# A nanobody on the helical face of ribonuclease VapC

The surface of ribonuclease VapC that this nanobody covers is mostly helical. It offers a hydrophobic patch of phenylalanine and leucine side chains, with charged and polar residues nearby. The nanobody meets it with framework residues and all three of its CDR loops.

Target sequence: MYIVDTNTLIYFFKGLGNVSDRFLAVSPKNMAIPTVVLHELEYGIAKSTSPDKRRVQLKTLCAVVEILPFDAEAARLSASIRVNLEKKGTPIGAYDVLIAGTALAYQGILVTNNTKEFVRIPSLKLENWYK

Starting nanobody: EVQLVESGGGLVQPGGSLTLSCAASGSSISFFSMAWYRQAPGKKRELVAGIYRNGLALYMDSVKGRFTISRDNAKNSVYLQMNSLRAEDTAVYYCTAVRLDRRTGEPVRYWGQGTLVTVSS

Here is the predicted structure of the unmutated complex.
Amino acid sequence: MYIVDTNTLIYFFKGLGNVSDRFLAVSPKNMAIPTVVLHELEYGIAKSTSPDKRRVQLKTLCAVVEILPFDAEAARLSASIRVNLEKKGTPIGAYDVLIAGTALAYQGILVTNNTKEFVRIPSLKLENWYK
Amino acid sequence: EVQLVESGGGLVQPGGSLTLSCAASGSSISFFSMAWYRQAPGKKRELVAGIYRNGLALYMDSVKGRFTISRDNAKNSVYLQMNSLRAEDTAVYYCTAVRLDRRTGEPVRYWGQGTLVTVSS
Repeated sequence: MYIVDTNTLIYFFKGLGNVSDRFLAVSPKNMAIPTVVLHELEYGIAKSTSPDKRRVQLKTLCAVVEILPFDAEAARLSASIRVNLEKKGTPIGAYDVLIAGTALAYQGILVTNNTKEFVRIPSLKLENWYK
Repeated sequence: EVQLVESGGGLVQPGGSLTLSCAASGSSISFFSMAWYRQAPGKKRELVAGIYRNGLALYMDSVKGRFTISRDNAKNSVYLQMNSLRAEDTAVYYCTAVRLDRRTGEPVRYWGQGTLVTVSS
């Protein structure tokens, strides 16, 4: 299961980087969007001057991929990640912690261009579709 | 191995419509996601629209609401209906087929030869 972060979806909708090859080659059944990522996308759409077309694109994608709630296991794992990184003096962004906890809870591969920060999280499988 | 041949390009006035066709051979398109790319003079190739094996269609922002991609697996063909054409839609349009290589996990993409669309008054 490929768990796609906010920036990777933005890159795809804008046609940036090499995301389109991987995004189109992977079946939507094997892709997932965390609800934290969905929140960030909806926030960006609500701020935009032309929200309608982007919201339609997002709605279409959400109808065919898995939506991963931030559940109790994701909450527990994200809290553990946060404490571990704080003890090491290398915290990451609050939403990124929640996304990582979700990816571990569902045992998925996190797809992100921000591999530099996420590599700090042990056992988290990463791919970068932008490159 | 799949081979792709585009047709339907031509000269059209702004606001006009055109339908591109892509005939596949050598393999069934049922194994692939299909897409249209375009390349304007002096520009990089860019994705226009894609369609998954299950029929889900996705569009880039520049063409959303004006273009419609469709596939007919029985005819082994893919179509791009282009409406409300603009000068900036002038490009060579390429049909593509893409899947993951099961051994490497990397995308394998096949290209057609392209068909020219010119939007000019």

Numbering is sequential along each chain and follows no antibody scheme. All structures and outcomes here are computed predictions, untested by experiment. Each trial makes one or more replacements in the incumbent, the best design so far.

## The hydrophobic patch and its neighbours

Trial 1. Is predicted binding preserved in the p.Leu58Tyr + p.Leu100Trp + p.Arg109Asn variant? Binder Leu58, in CDR2, rests on target Phe12 and Phe23. In CDR3, Leu100 touches target Ala25 and Arg109 forms a salt bridge with target Asp21.

Result: No, predicted binding is greatly reduced, and the starting design stays. The variant has no reliable placement on VapC. Added bulk or the lost charge could be responsible, but their effects cannot be separated.

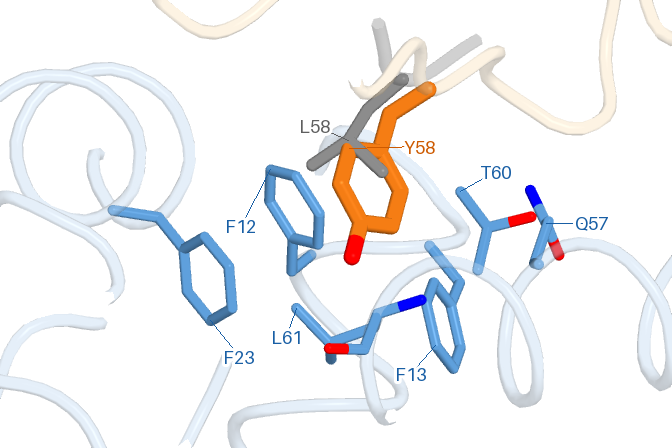
Close-up of p.Leu58Tyr, with the old side chain gray, the new one orange, and target residues including Phe12, Phe13 and Phe23 blue. These views use one predicted model apiece and draw its polar contacts as dashes; the discussion ignores those that don't recur across predictions.

Trial 2. Does p.Tyr52Met improve predicted binding? Binder Tyr52, in CDR2, hydrogen-bonds to the backbone of target Phe23 and lies against target Phe23, Leu24 and Pro28.

Result: No, it makes predicted binding much worse. No convincing complex emerges, probably because methionine offers neither the flat ring nor the hydroxyl of tyrosine.

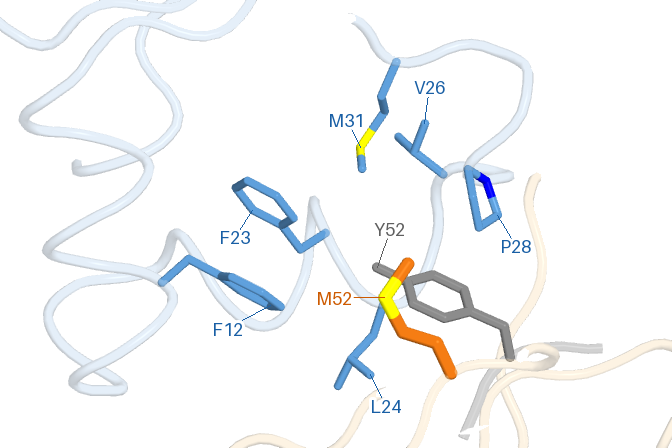
The p.Tyr52Met replacement beside target Phe23, Leu24 and Pro28.

Trial 3. In your opinion, does p.Ser33Phe push predicted affinity up or down? Binder Ser33, in CDR1, touches target Leu24 and hydrogen-bonds to its backbone.

Result: Down, and steeply, in the prediction. The binding geometry becomes uncertain. Phenylalanine has no hydroxyl to donate a hydrogen bond and likely needs too much room.

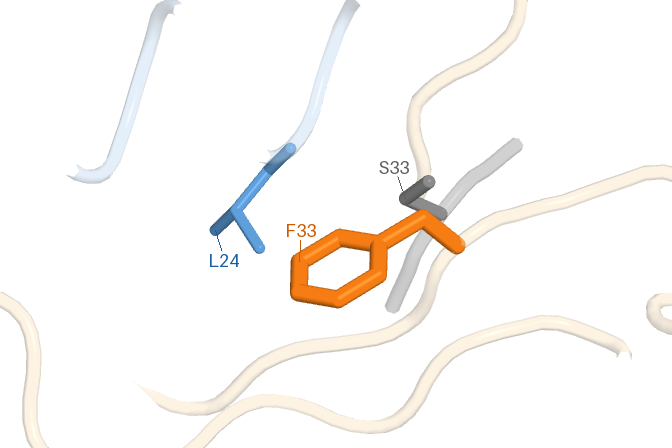
The p.Ser33Phe replacement beside target Leu24.

Trial 4. Does p.Leu58Val reduce predicted affinity? This shortens the binder side chain that meets target Phe12 and Phe23.

Result: Yes, predicted affinity seems to decrease, and the nanobody is no longer placed with confidence. Valine is still hydrophobic but may not reach the rings.

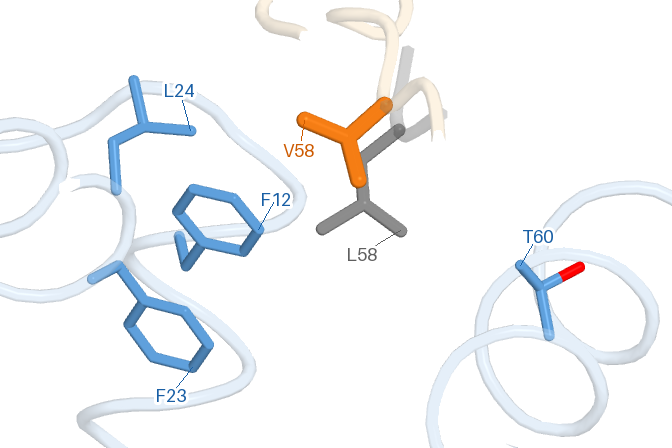
The p.Leu58Val replacement with target Phe12 and Phe23.

## The target helix from Asp21 to Ala25

Trial 5. Is modelled binding preserved with p.Ala57Phe + p.Glu106Asp + p.Arg109Tyr? Binder Ala57, in CDR2, grazes target Thr60. In CDR3, Glu106 and Arg109 form salt bridges with target Arg22 and Asp21, respectively.

Result: No, modelled binding is sharply reduced, with no dependable complex. Shortening one charged side chain and neutralizing the other may disrupt both bridges, though the new phenylalanine could also contribute.

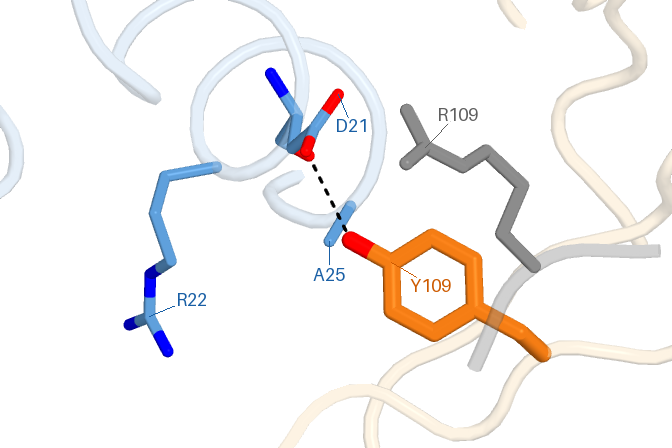
The p.Arg109Tyr replacement near target Asp21, Arg22 and Ala25.

Trial 6. Does p.Ser33Tyr improve computed binding? The binder serine that bonds to the backbone of target Leu24 gives way to another hydroxyl-bearing residue.

Result: No, computed binding is far worse and the placement is unresolved. Both aromatic replacements fare badly here, which suggests that a hydroxyl cannot make up for excess size.

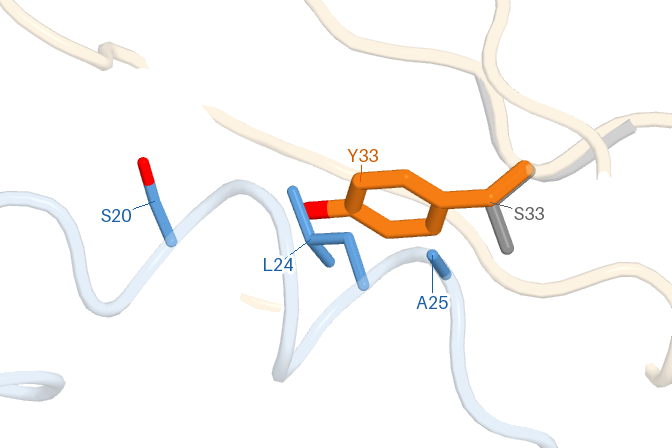
The p.Ser33Tyr variant laid onto the incumbent's pose, with target Ser20, Leu24 and Ala25.

Trial 7. Would you expect p.Arg99Gly to move affinity up or down? Binder Arg99, in CDR3, only brushes target Ala25.

Result: Down, by prediction, with no trustworthy binding geometry. So faint a contact does not explain this. Glycine may make the loop too flexible.

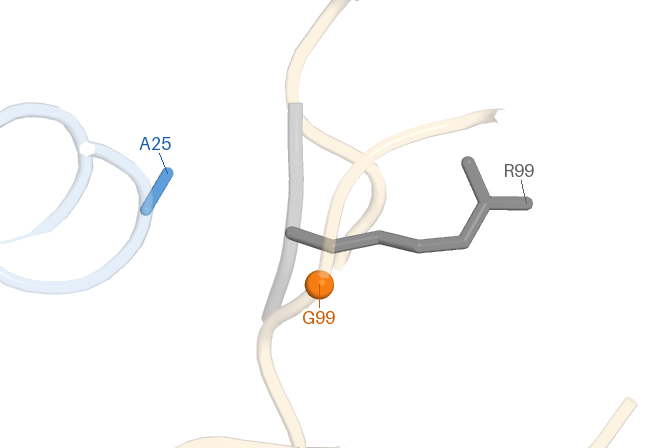
The p.Arg99Gly replacement near target Ala25.

Trial 8. Does p.Val98Met reduce modelled affinity? Binder Val98, in CDR3, sits against target Leu24.

Result: Yes, modelled affinity seems to decrease, and the complex is poorly defined. The longer methionine may fit this spot less neatly than compact valine.

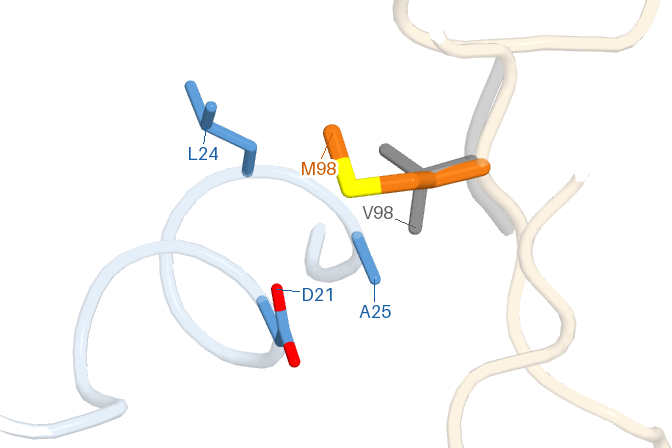
The p.Val98Met replacement with target Asp21, Leu24 and Ala25.

Trial 9. Is predicted binding preserved in the p.Arg109Lys variant? Binder Arg109 leans on target Asp21 and pairs with its charge.

Result: Preserved and improved, as predicted binding goes, so this variant becomes the incumbent. Binder Lys109 keeps both the packing and the salt bridge. Retaining the positive charge likely makes the swap tolerable, but the unchanged contacts do not explain the gain.

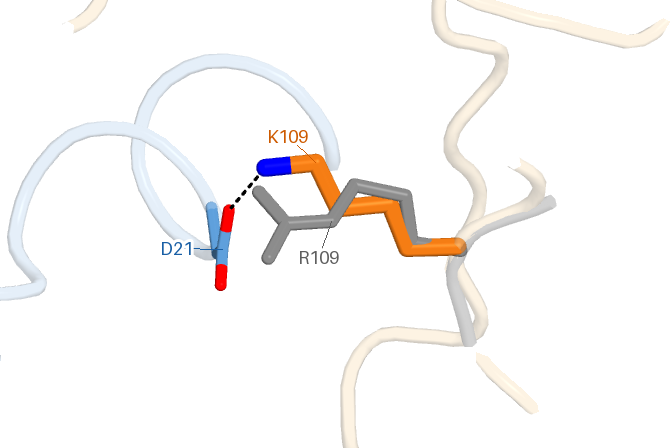
The p.Arg109Lys replacement beside target Asp21.

## The CDR2 face and the CDR3 edge

Trial 10. Does p.Leu58His improve predicted binding? Binder Leu58 still lies against target Phe12 and Phe23.

Result: No, it makes predicted binding much worse, leaving no credible pose. A polar ring is probably a poor partner for these two nonpolar ones.

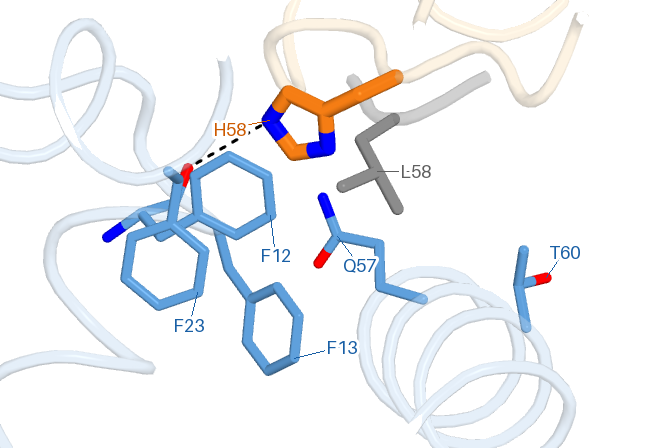
The p.Leu58His replacement with target Phe12, Phe13 and Phe23.

Trial 11. Which way do you think p.Phe32Tyr + p.Tyr52Lys + p.Leu58His pushes computed affinity? Binder Phe32, in CDR1, has no consistent target contact. Binder Tyr52 bonds to the backbone of target Phe23 and touches target Leu24 and Pro28, while binder Leu58 covers target Phe12 and Phe23.

Result: Far down, by computation, and the placement is uncertain. The histidine causes a large drop alone, so the other two replacements cannot be judged here.

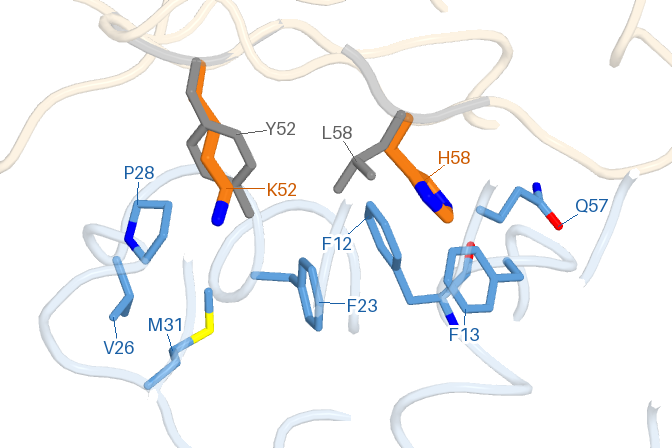
The p.Tyr52Lys + p.Leu58His replacements laid onto the incumbent's pose, near target Phe12, Phe23 and Pro28.

Trial 12. Does p.Gly105Leu reduce predicted affinity? Binder Gly105, in CDR3, makes only glancing contact with target Arg22.

Result: No, predicted affinity seems to increase, and Leu105 joins Lys109 in the incumbent. Its backbone hydrogen-bonds to target Arg22, while the binder's framework Tyr37 loses a hydrogen bond to target Asp21. Since the new bond uses the main chain, any benefit may come from loop shape.

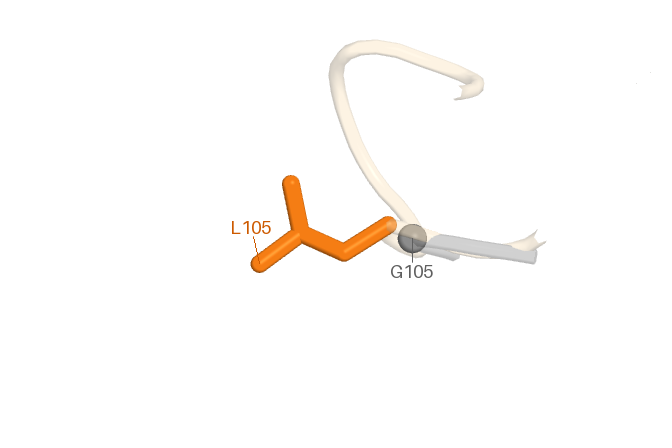
Close-up of p.Gly105Leu, with no target residue near enough to draw.

Trial 13. Is modelled binding preserved with p.Leu56Tyr + p.Leu58Met + p.Tyr59Met? In CDR2, Leu56 touches target Thr60 and Val64, Leu58 meets target Phe12 and Phe23, and the Tyr59 backbone hydrogen-bonds to target Gln57.

Result: No, modelled binding is reduced. Binder Tyr56 contacts target Thr60, Leu61 and Val64 and bonds to that leucine's backbone. However, binder Met58 keeps only target Phe12, and binder Met59 hardly reaches target Gln57. Contacts also come and go elsewhere, with binder Leu47 leaving target Phe12. The losses may outweigh the gains.

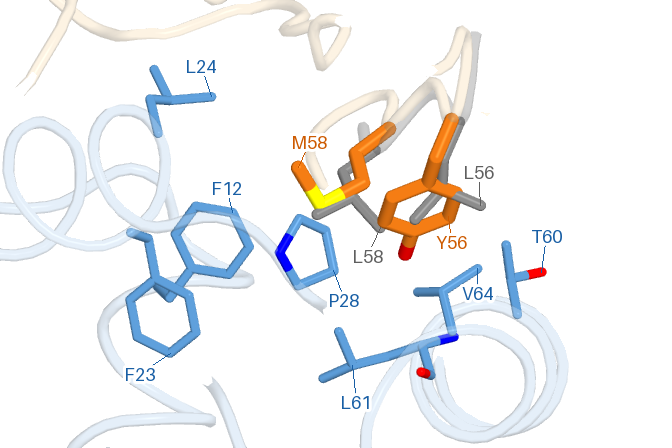
The p.Leu56Tyr + p.Leu58Met replacements with target Phe12, Phe23, Thr60, Leu61 and Val64.

## The rim around target Arg22 and Val64

Trial 14. Does p.Pro107Gln improve computed binding? Binder Pro107, in CDR3, nestles against target Asp21 and Arg22.

Result: No, computed binding is far worse, without a well-defined complex. Besides packing, proline may hold the loop so that the nearby salt bridges line up.

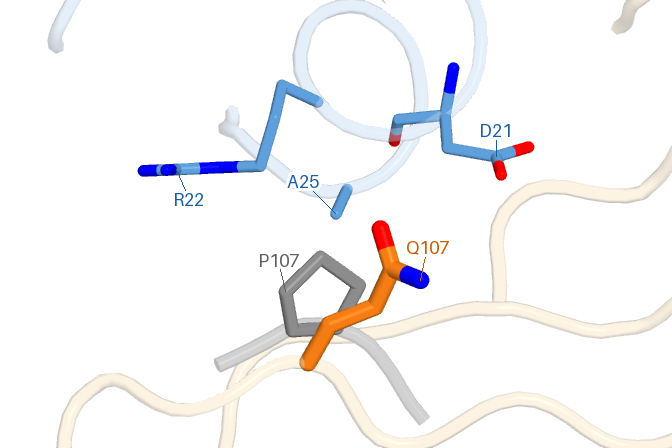
The p.Pro107Gln replacement beside target Asp21, Arg22 and Ala25.

Trial 15. What is your guess for p.Leu56Tyr alone: predicted affinity up or down? Binder Leu56 rests on target Thr60 and Val64.

Result: Down, by a wide predicted margin. Binder Tyr56 touches only target Val64, without the hydrogen bond of trial 13. Binder Lys109 gains packing against target Asp21, but binder Met60, Val98 and Leu100 lose contact with target Phe13, Leu24 and Val26, respectively. The ring may shift the whole nanobody, an effect the accompanying methionines perhaps soften in trial 13.

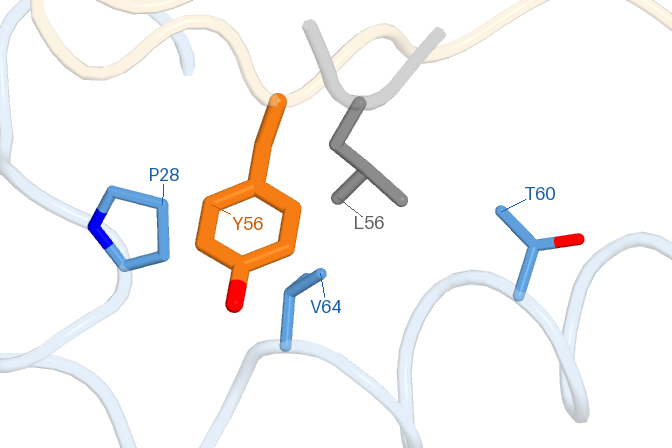
The p.Leu56Tyr replacement with target Pro28, Thr60 and Val64.

Trial 16. Does p.Leu58Val + p.Leu100Phe + p.Pro107Glu reduce modelled affinity? Binder Leu58 contacts target Phe12 and Phe23, binder Leu100 meets target Ala25 and Val26, and binder Pro107 meets target Asp21 and Arg22.

Result: Yes, modelled affinity seems to fall steeply, and no reliable placement remains. The valine and the loss of proline are both plausible causes, given trials 4 and 14. The phenylalanine's share is unknown.

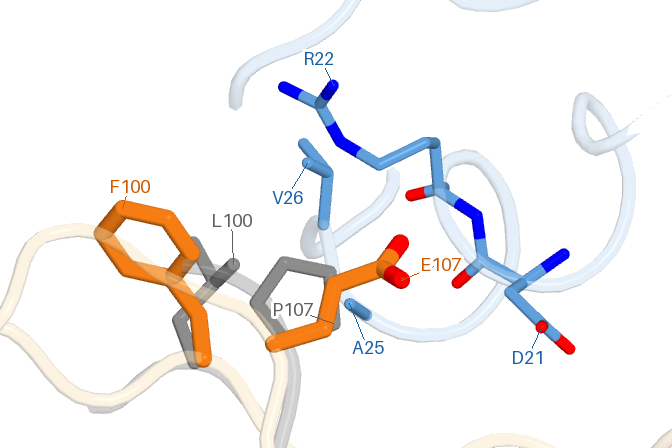
The p.Leu100Phe + p.Pro107Glu replacements near target Asp21, Arg22, Ala25 and Val26.

## Loop positions at the periphery

Trial 17. Is predicted binding preserved with p.Phe32Tyr alone? Binder Phe32 has no regular partner on the target.

Result: Yes, predicted binding is essentially preserved, and the incumbent stays. The tyrosine makes no lasting contact either, which probably explains why its hydroxyl matters so little.

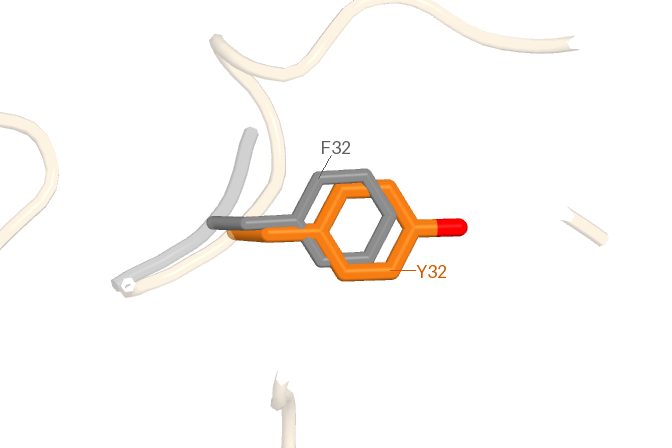
Close-up of p.Phe32Tyr, with no target residue near enough to draw.

Trial 18. Does p.Arg53Pro + p.Asn54Thr + p.Leu105Gly improve predicted binding? Binder Arg53 and Asn54, in CDR2, lack persistent target contacts, while the backbone of binder Leu105 bonds to target Arg22.

Result: Yes, predicted binding improves, and all three replacements are kept. The restored glycine makes the same backbone bond, so that bond does not require leucine. Binder Pro53 and Thr54 form no stable contacts, and binder Leu58 loses its contact with target Phe23. These contacts do not explain the gain. CDR2 may be better shaped, but no single replacement can take the credit.

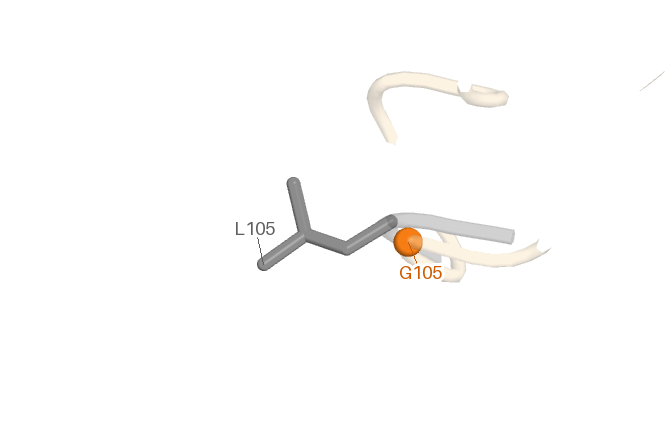
Close-up of p.Leu105Gly, with no target residue near enough to draw.

## The whole interface

The best design is that of trial 18, which is predicted to bind far better than the start. With position 105 back to glycine, its net change is p.Arg53Pro + p.Asn54Thr + p.Arg109Lys.

Final nanobody: EVQLVESGGGLVQPGGSLTLSCAASGSSISFFSMAWYRQAPGKKRELVAGIYPTGLALYMDSVKGRFTISRDNAKNSVYLQMNSLRAEDTAVYYCTAVRLDRRTGEPVKYWGQGTLVTVSS

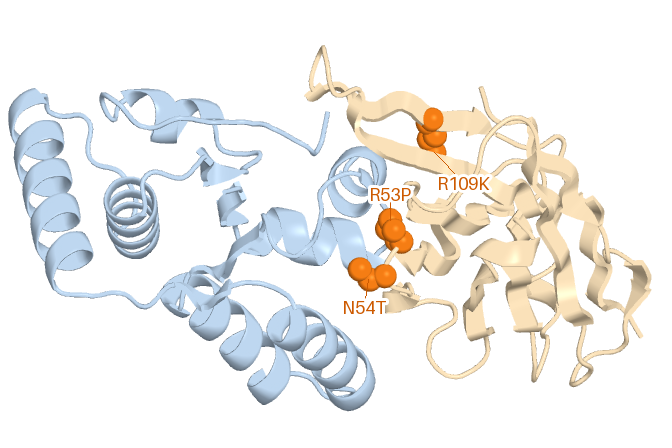
The final complex, with the target pale blue, the binder pale orange, and side chains that differ from the start as orange spheres.

On the hydrophobic patch, the predictions favor a close fit. That means small, polar Ser33 and compact Val98 on the binder against target Leu24, and binder Tyr52 bonding to the backbone of target Phe23. Leucines suit binder positions 56 and 58, facing target Val64 and Phe12. The binder's framework residues Tyr37, Leu47, Met60, Asp61 and Lys64 add contacts, though no trial tests them.

At the charged edge, the favored design pairs binder Glu106 with target Arg22 and binder Lys109 with target Asp21, with binder Pro107 packed against both target residues. Lysine does better than arginine at 109.

The predictions argue against aromatic rings at binder position 33, tyrosine at 56, valine or histidine at 58, methionine at 52 or 98, glycine at 99 and glutamine at 107. They favor keeping the central packing and complementary charges while adjusting the loop residues beside them.